Scientist: The target is a DUF2922 domain-containing protein from Clostridium, possibly just one domain of it, and the binder is an antibody Fv.

Target: MQKSLKLVFLDNKGDKQSIIIPEVKEDITSAEIRNLADVILQNNVFGDEIRSLVKTVEAALTSKDVTTIVF

Starting design: VH: QVQLVQSGAEVKKPGASVKVSCRASGYPIRVYYTHWVRQAPGQGLEWMGWSVLLFGVTNYTQKFQGRVTLTTDTSINTAYMELSRLRPDDTAVYYCARSPLIASLPGAFRPWGQGTLVTVSS VL: QSVLTQPPSASGSPGQSVTISCTGTSNEGVDLDTVSWYQHHPGKAPKLMIYEVSNRPSGVPDRFSGSKSGNTASLTVSGLQAEDEADYYCNSTGSNFEVVFGGGTKLTVL

Modelled complex:
């Protein structure tokens, strides 16, 4: 099953912005997540010259497991 | 000012491989999606996959599983798409394109490369 | 199999408006909130005309507009000009982070 990571940031206009990583390793640590968020903050990831991310607001890991129940 | 420049046209025989380069200028390629899209003669646009070096993740359609390899060389700010075991119906123009990491902008493909014609014939 | 359906052709006279549809099928989870539109002239790279349904990037004339209703996104081109004659594609992002293009619409300016 894949594990996805959602990072939420505040931009320079006061809006929340999300980045979704659809596959991360099963054993990803809080330290690794914080480091990834810091790299994102250090770069222009919008592709325009007006907006920038200013801080990390939250991170969430989501996993999905499917178990088939046979009757 | 941002642009993608692709390698030149290629002629290949069936069974060979092709590796198309896509060099980015004006932005660091590793912190964006790089998409690959092809158009066969008389056909529409077909999305092949994307890669994001920062995340170490690739995603591509099941059609290309086992035949496509997406790589990036940050030292020259260049992405590569390699397609193996070529067939005549792989003849197409291959494009690279960028999109932002921001989830609200996933369909904003710009810039596009100029396209690379790959012809597969005996 | 096809997730985004477009009419194969559309036409209008100079100065008129034309609307091109992009319909998702009920069999696939297609997020029409992520729809973008591309103009493609033969021999050139595609050009982004609309993203996130209705947003127009810098440099795209305001006679290009996008909308959605229900399971259909639409591109409207008003005040048609000869240069608008091209192929138009919609795309969207699916639930597995895959991108899907519509089949394309050939717009003819009469």

How does the antibody sit?

Colleague: Every structure and binding effect here is computed, with nothing measured. Numbering runs sequentially along each chain, and residues marked heavy or light are the antibody's, all others the target's.

In CDR-H3, heavy Pro100, Leu101 and Ile102 cover a largely hydrophobic patch formed by the target's Gln17, Ile19, Phe46 and Leu53, while heavy Ala103 hydrogen-bonds backbone to backbone with Ser18. In CDR-H2, heavy Leu54 and Phe55 reach the target's helical Leu36 and Val39 and strand residues Ile19 and Ile21. In CDR-H1, heavy Val31 and Tyr32 meet the target loop from Asn43 to Gly47. Light Phe97, in CDR-L3, rests on Ile20 and Pro22.

Scientist: With that as the template, what happens with heavy Leu101 to Gln and heavy Ile102 to Val?

Colleague: The candidate comes out far behind in the prediction, with no reliable pose. Both original side chains lie against the target's Ile19, and heavy Ile102 also reaches Gln17, Phe46 and Leu53. Making one polar and shortening the other probably leaves this patch poorly covered.

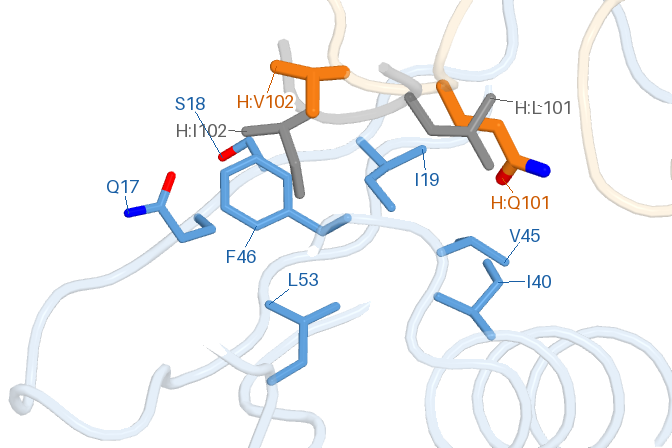
Heavy Leu101 to Gln and Ile102 to Val near the target's Ile19 and Phe46, with old side chains gray, new ones orange and target residues blue. Here and below, any dashes link polar atoms that lie close in one sampled model; only those that persist from model to model count as bonds in the text.

Scientist: What about heavy Arg98 to Glu with light Phe97 to Ile?

Colleague: The modelled interaction gets much weaker, and the antibody's placement becomes uncertain. Heavy Arg98, in CDR-H3, only grazes the target's Gly47, but glutamate reverses its charge. Isoleucine removes the ring covering Ile20 and Pro22. Either mutation could be responsible.

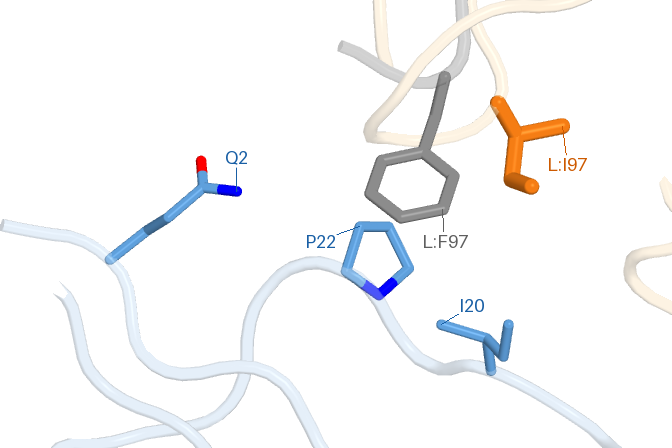
Light Phe97 to Ile, laid onto the template's pose, beside the target's Ile20 and Pro22.

Scientist: And heavy Leu101 to Gln with light Phe97 to Met?

Colleague: The modelled interface deteriorates sharply, leaving no trustworthy pose. Methionine is hydrophobic but lacks a flat face for Ile20 and Pro22. Glutamine again puts an amide where leucine meets Ile19, which makes it a suspect, though it is never tried alone.

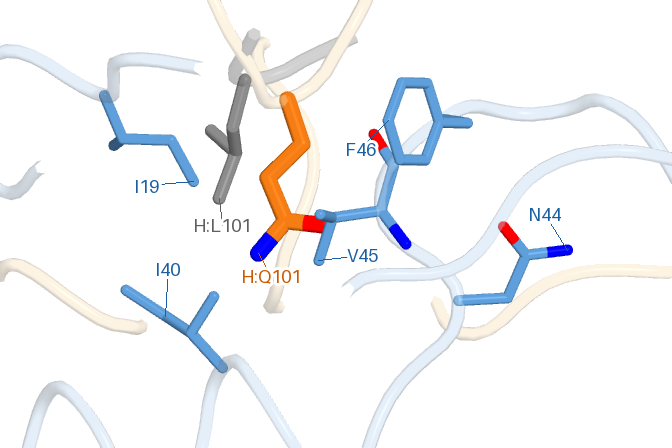
Heavy Leu101 to Gln, laid onto the template's pose, near the target's Ile19 and Val45.

Scientist: How do heavy Pro28 to Asn and heavy Val57 to Leu fare?

Colleague: They come out ahead in the prediction, and both enter the template. In CDR-H2, heavy Val57 hardly reaches the target's Pro22 and Glu23, whereas the longer leucine settles against both. Heavy Asn28, in CDR-H1, skims Asn43 just as proline does. The added packing plausibly explains the gain, although heavy Phe55 gives up Ile19 and Leu36.

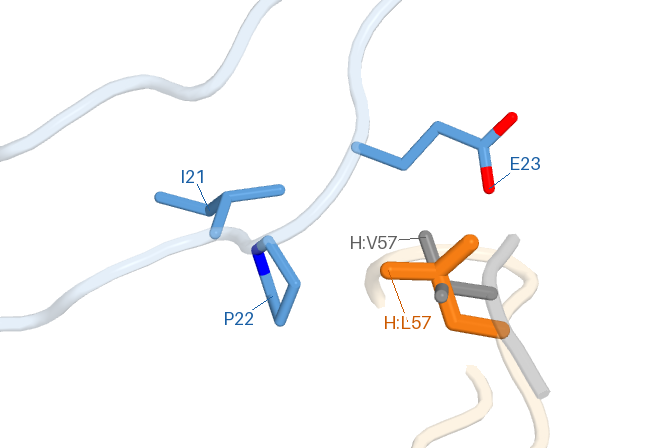
Heavy Val57 to Leu beside the target's Pro22 and Glu23.

Scientist: Suppose we take heavy Tyr32 to Asn and heavy Leu54 to Tyr?

Colleague: That falls far behind the new template in the prediction, and no dependable pose emerges. Heavy Tyr32 hydrogen-bonds to the backbone of the target's Asn44 and Gly47 and lies against Val45, a span asparagine is probably too short for. Tyrosine may also be too bulky where heavy Leu54 meets Leu36 and Val39.

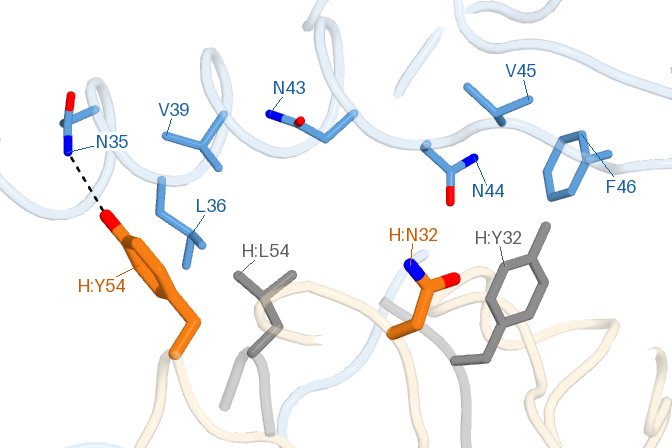
Heavy Tyr32 to Asn and Leu54 to Tyr near the target's Leu36, Val39, Asn44 and Val45.

Scientist: What of heavy Arg30 to Ile and heavy Tyr32 to Lys?

Colleague: The modelled interaction gets weaker. Heavy Ile30, in CDR-H1, loses arginine's faint touch on Val39. Lysine lies against Phe46 but makes neither of tyrosine's hydrogen bonds. The pose shifts, and heavy Ile102 leaves Ile19. Heavy Asn28 gains a hydrogen bond to Asn43, apparently too little to compensate.

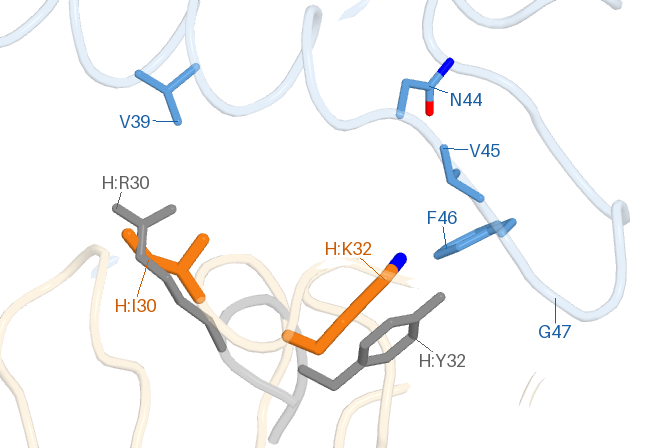
Heavy Arg30 to Ile and Tyr32 to Lys near the target's Val39, Phe46 and Gly47.

Scientist: How about heavy Tyr33 to Pro and heavy Pro100 to Val?

Colleague: The prediction puts this candidate far behind and cannot place it with confidence. Heavy Tyr33, in CDR-H1, only brushes Ile20, while heavy Pro100 sits on Phe46. Proline restricts the backbone, so adding one and removing another may reshape both loops.

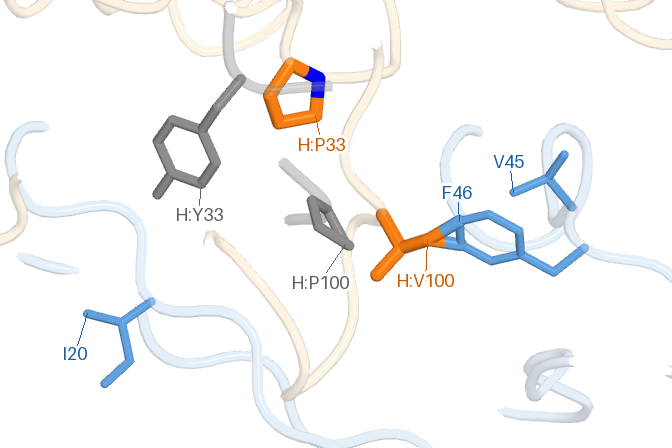
Heavy Tyr33 to Pro and Pro100 to Val near the target's Ile20 and Phe46.

Scientist: And heavy Val31 to Ile with heavy Pro100 to Leu?

Colleague: Here the modelled interface deteriorates. Heavy Ile31 keeps valine's contact with Asn43, but heavy Leu100 loses Phe46 and merely grazes Val45. The visible loss is at heavy position 100, where proline's compact ring seems to fit better.

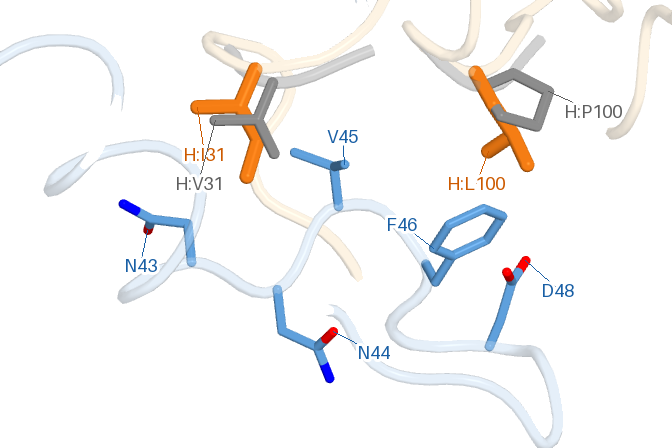
Heavy Val31 to Ile and Pro100 to Leu near the target's Asn43, Val45 and Phe46.

Scientist: What do heavy Leu54 to Asp and heavy Ala103 to Tyr do?

Colleague: They make the modelled interaction much weaker, with no settled pose. Aspartate brings a charge to the nonpolar Leu36 and Val39. Heavy Ala103 lies close against Ser18 and Ile20, so a large ring might pry apart its backbone hydrogen bond with Ser18.

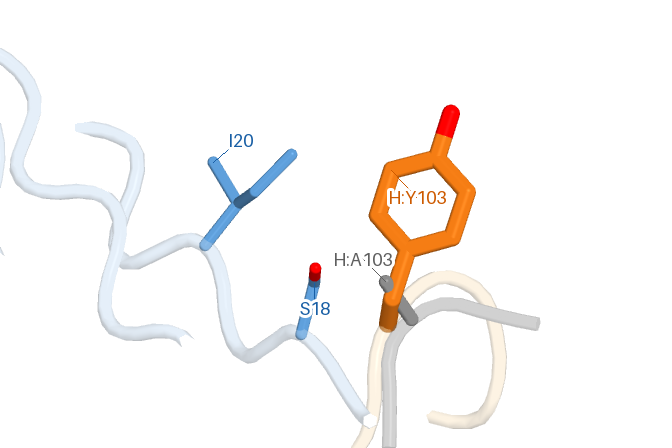
Heavy Ala103 to Tyr beside the target's Ser18 and Ile20.

Scientist: Take heavy Leu54 to Tyr with heavy Phe55 to Gly.

Colleague: That pair comes out far behind in the prediction, its position unresolved. Glycine removes the side chain covering Ile21 and loosens the loop, while tyrosine may crowd Leu36 and Val39. Extra bulk at one position does not appear to replace bulk lost next door.

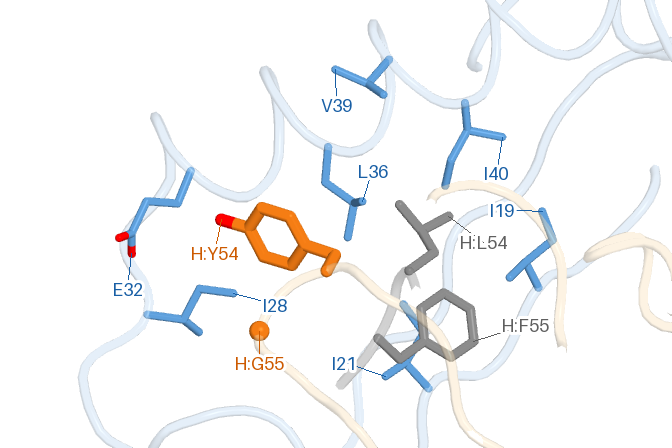
Heavy Leu54 to Tyr and Phe55 to Gly near the target's Ile21, Leu36 and Val39.

Scientist: What about heavy Leu57 to Met and heavy Leu101 to Phe?

Colleague: The modelled interface deteriorates badly, and no credible pose remains. One leucine covers Pro22 and Glu23, the other Ile19. Both replacements are hydrophobic, so shape may be the issue, with methionine more flexible and phenylalanine broader.

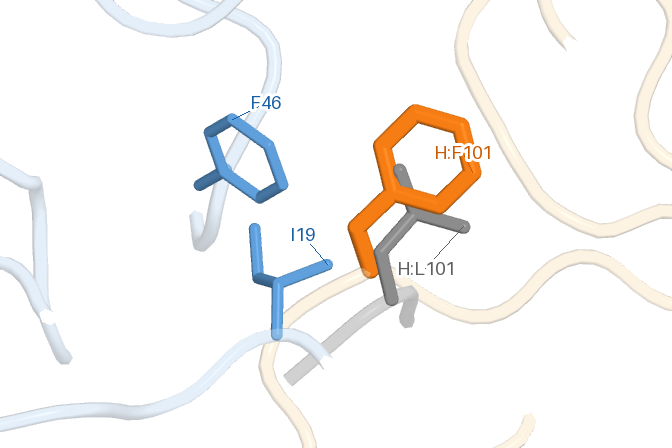
Heavy Leu101 to Phe near the target's Ile19 and Phe46.

Scientist: And heavy Arg98 to Ser with heavy Pro100 to Ile?

Colleague: The modelled interaction gets far weaker. Serine loses the marginal contact with Gly47. Isoleucine still meets Phe46, yet the pose moves and heavy Ile102 comes off Ile19. I infer that one or both original residues help position CDR-H3, so touching Phe46 is not enough.

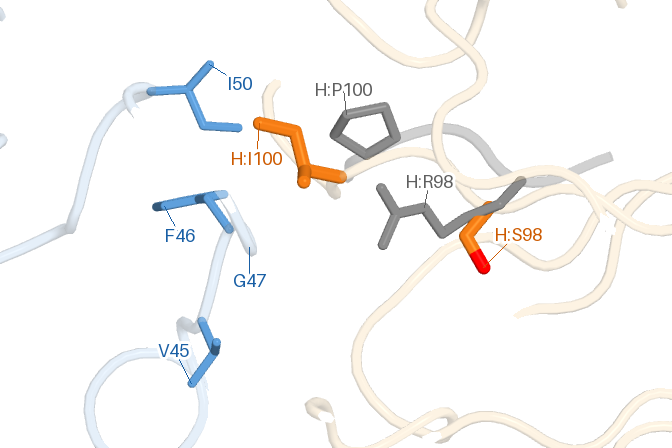
Heavy Arg98 to Ser and Pro100 to Ile near the target's Phe46 and Gly47.

Scientist: How does heavy Leu57 to Val go with heavy Leu101 to Asn?

Colleague: It lands far behind in the prediction, without a convincing pose. Valine shortens the reach toward Pro22 and Glu23, but the starting design holds its pose with it. That points toward asparagine, which is short and polar where leucine covers Ile19.

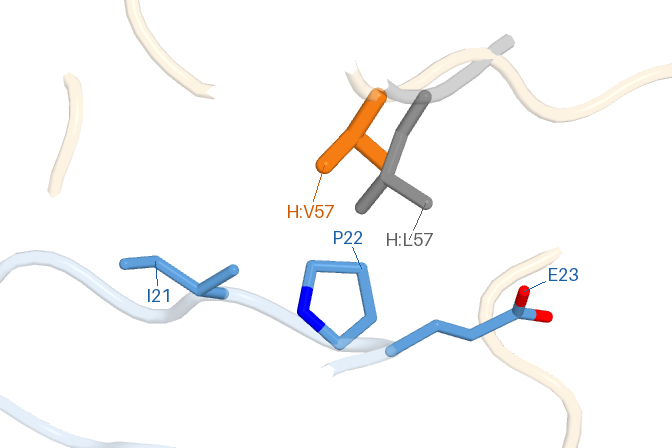
Heavy Leu57 to Val beside the target's Pro22 and Glu23.

Scientist: What happens with heavy Tyr32 to Asn and heavy Arg98 to Phe?

Colleague: The modelled interface deteriorates greatly. Neither new residue keeps a lasting contact, so their hold on the target's Asn44, Val45 and Gly47 disappears and the antibody shifts. Heavy Asn28 again bonds to Asn43, which seems a poor substitute for tyrosine's backbone hydrogen bonds.

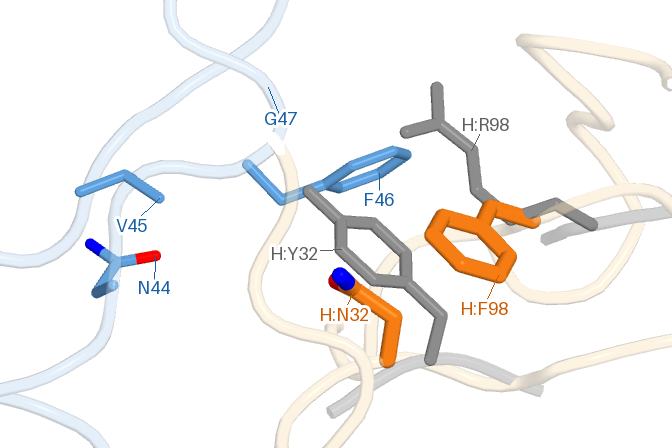
Heavy Tyr32 to Asn and Arg98 to Phe near the target's Asn44, Val45 and Gly47.

Scientist: And heavy Leu54 to Ile with heavy Phe55 to Asn?

Colleague: The modelled interaction becomes much weaker, and the pose is in doubt. Isoleucine branches nearer the backbone, which could alter the fit on Leu36 and Val39. Asparagine is the more drastic change, putting a small amide where a ring covers Ile21, but their effects cannot be separated.

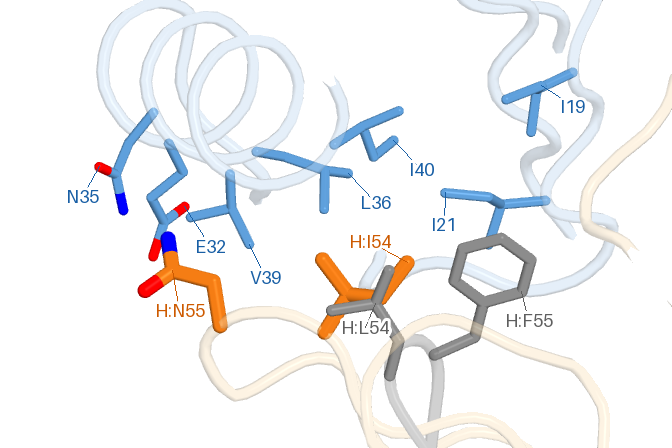
Heavy Leu54 to Ile and Phe55 to Asn near the target's Ile21, Leu36 and Val39.

Scientist: What about heavy Trp50 to Ile and light Phe97 to Ile?

Colleague: This candidate comes out behind in the prediction. Heavy Trp50, in CDR-H2, rests on Pro22, and isoleucine loses that contact. Light Ile97 keeps Pro22 but not Ile20. Heavy Phe55 regains Ile19, while heavy Leu57 loses Glu23 and heavy Ile102 loses Ile19 and Phe46. The two aromatics may steady the wider interface. Since a pose survives with light Ile97 here, heavy Glu98 looks the likelier cause of the earlier lost pose.

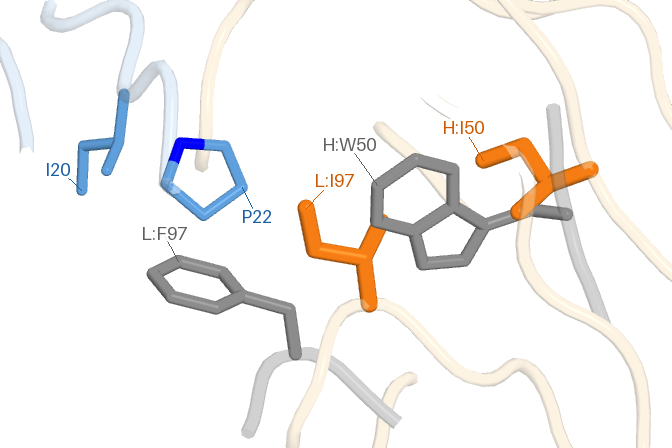
Heavy Trp50 to Ile and light Phe97 to Ile beside the target's Ile20 and Pro22.

Scientist: How do heavy Ala108 to Val and light Thr93 to Ile fare?

Colleague: The modelled interface improves, and the template takes both mutations. They sit in CDR-H3 and CDR-L3, and neither position holds a steady target contact before or after. Heavy Phe55 recovers Ile19. The larger hydrophobic side chains might support the loops from within, but direct contacts do not explain the gain.

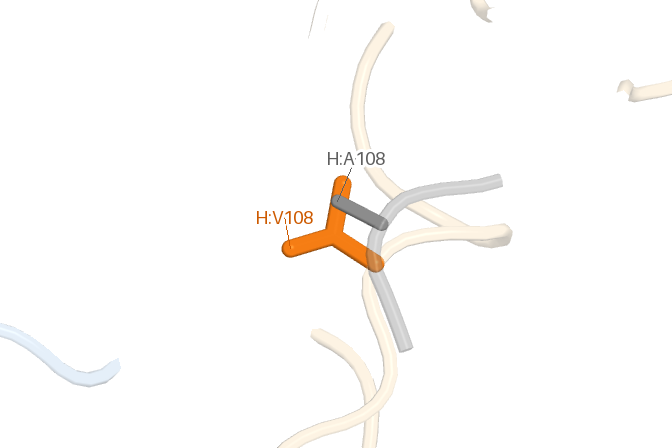
Heavy Ala108 to Val, with no target residue close enough to be drawn.

Scientist: And light Thr34 to Val with light Ser95 to Glu?

Colleague: The candidate comes out about level in the prediction, so the template stays. These positions, in CDR-L1 and CDR-L3, make no persistent target contact in either form, which may be why a lost hydroxyl and an added charge matter so little.

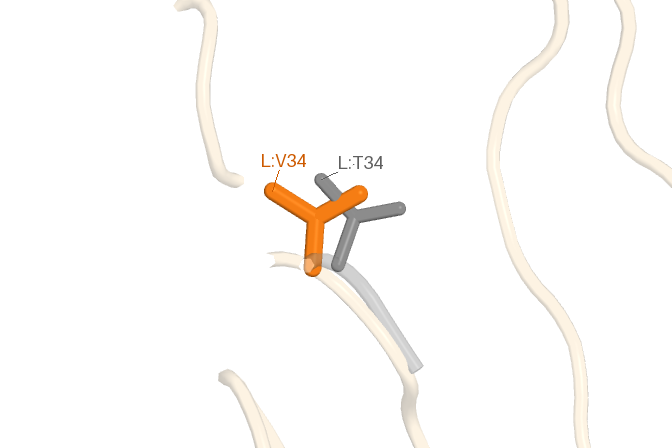
Light Thr34 to Val, with no target residue near enough to show.

Scientist: Which design is best overall?

Colleague: The one carrying heavy Pro28 to Asn, heavy Val57 to Leu, heavy Ala108 to Val and light Thr93 to Ile.

Final design: VH: QVQLVQSGAEVKKPGASVKVSCRASGYNIRVYYTHWVRQAPGQGLEWMGWSVLLFGLTNYTQKFQGRVTLTTDTSINTAYMELSRLRPDDTAVYYCARSPLIASLPGVFRPWGQGTLVTVSS VL: QSVLTQPPSASGSPGQSVTISCTGTSNEGVDLDTVSWYQHHPGKAPKLMIYEVSNRPSGVPDRFSGSKSGNTASLTVSGLQAEDEADYYCNSIGSNFEVVFGGGTKLTVL

It comes out far ahead of the start in the prediction, with a confidently modelled interface. Heavy Arg98 now hydrogen-bonds to the backbone of Gly47, heavy Leu54 also reaches Ile40 and heavy Leu101 adds Val45, while light Phe97 keeps Ile20 but not Pro22.

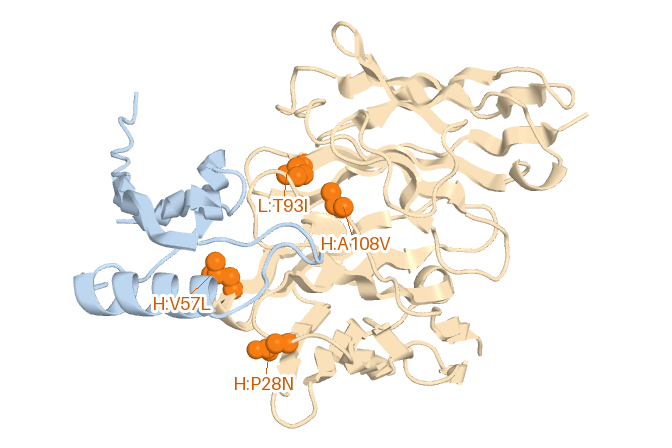
The final complex, with the target pale blue, the binder pale orange and side chains that differ from the start as orange spheres.

Scientist: So what does this target want from a binder?

Colleague: The predictions favor closely fitted hydrophobic side chains, anchored by hydrogen bonds to the target's backbone. That means aliphatic heavy Leu101 and Ile102 over Ile19 and its neighbours, compact heavy Pro100 on Phe46, and small heavy Ala103 against Ser18. The target's helix suits heavy Leu54, its strand suits aromatic heavy Phe55 and light Phe97, and Pro22 and Glu23 suit the reach of heavy Leu57. Heavy Tyr32 and Arg98 supply hydrogen bonds to the loop around Gly47. Away from the target, heavy Val108 and light Ile93 are favored together.

The predictions argue against putting polar or charged groups on the hydrophobic patches, stripping out aromatic rings, adding bulk at snug positions, or moving prolines around heavy positions 33 and 100. Every candidate changes two residues, so each single-position preference remains an inference.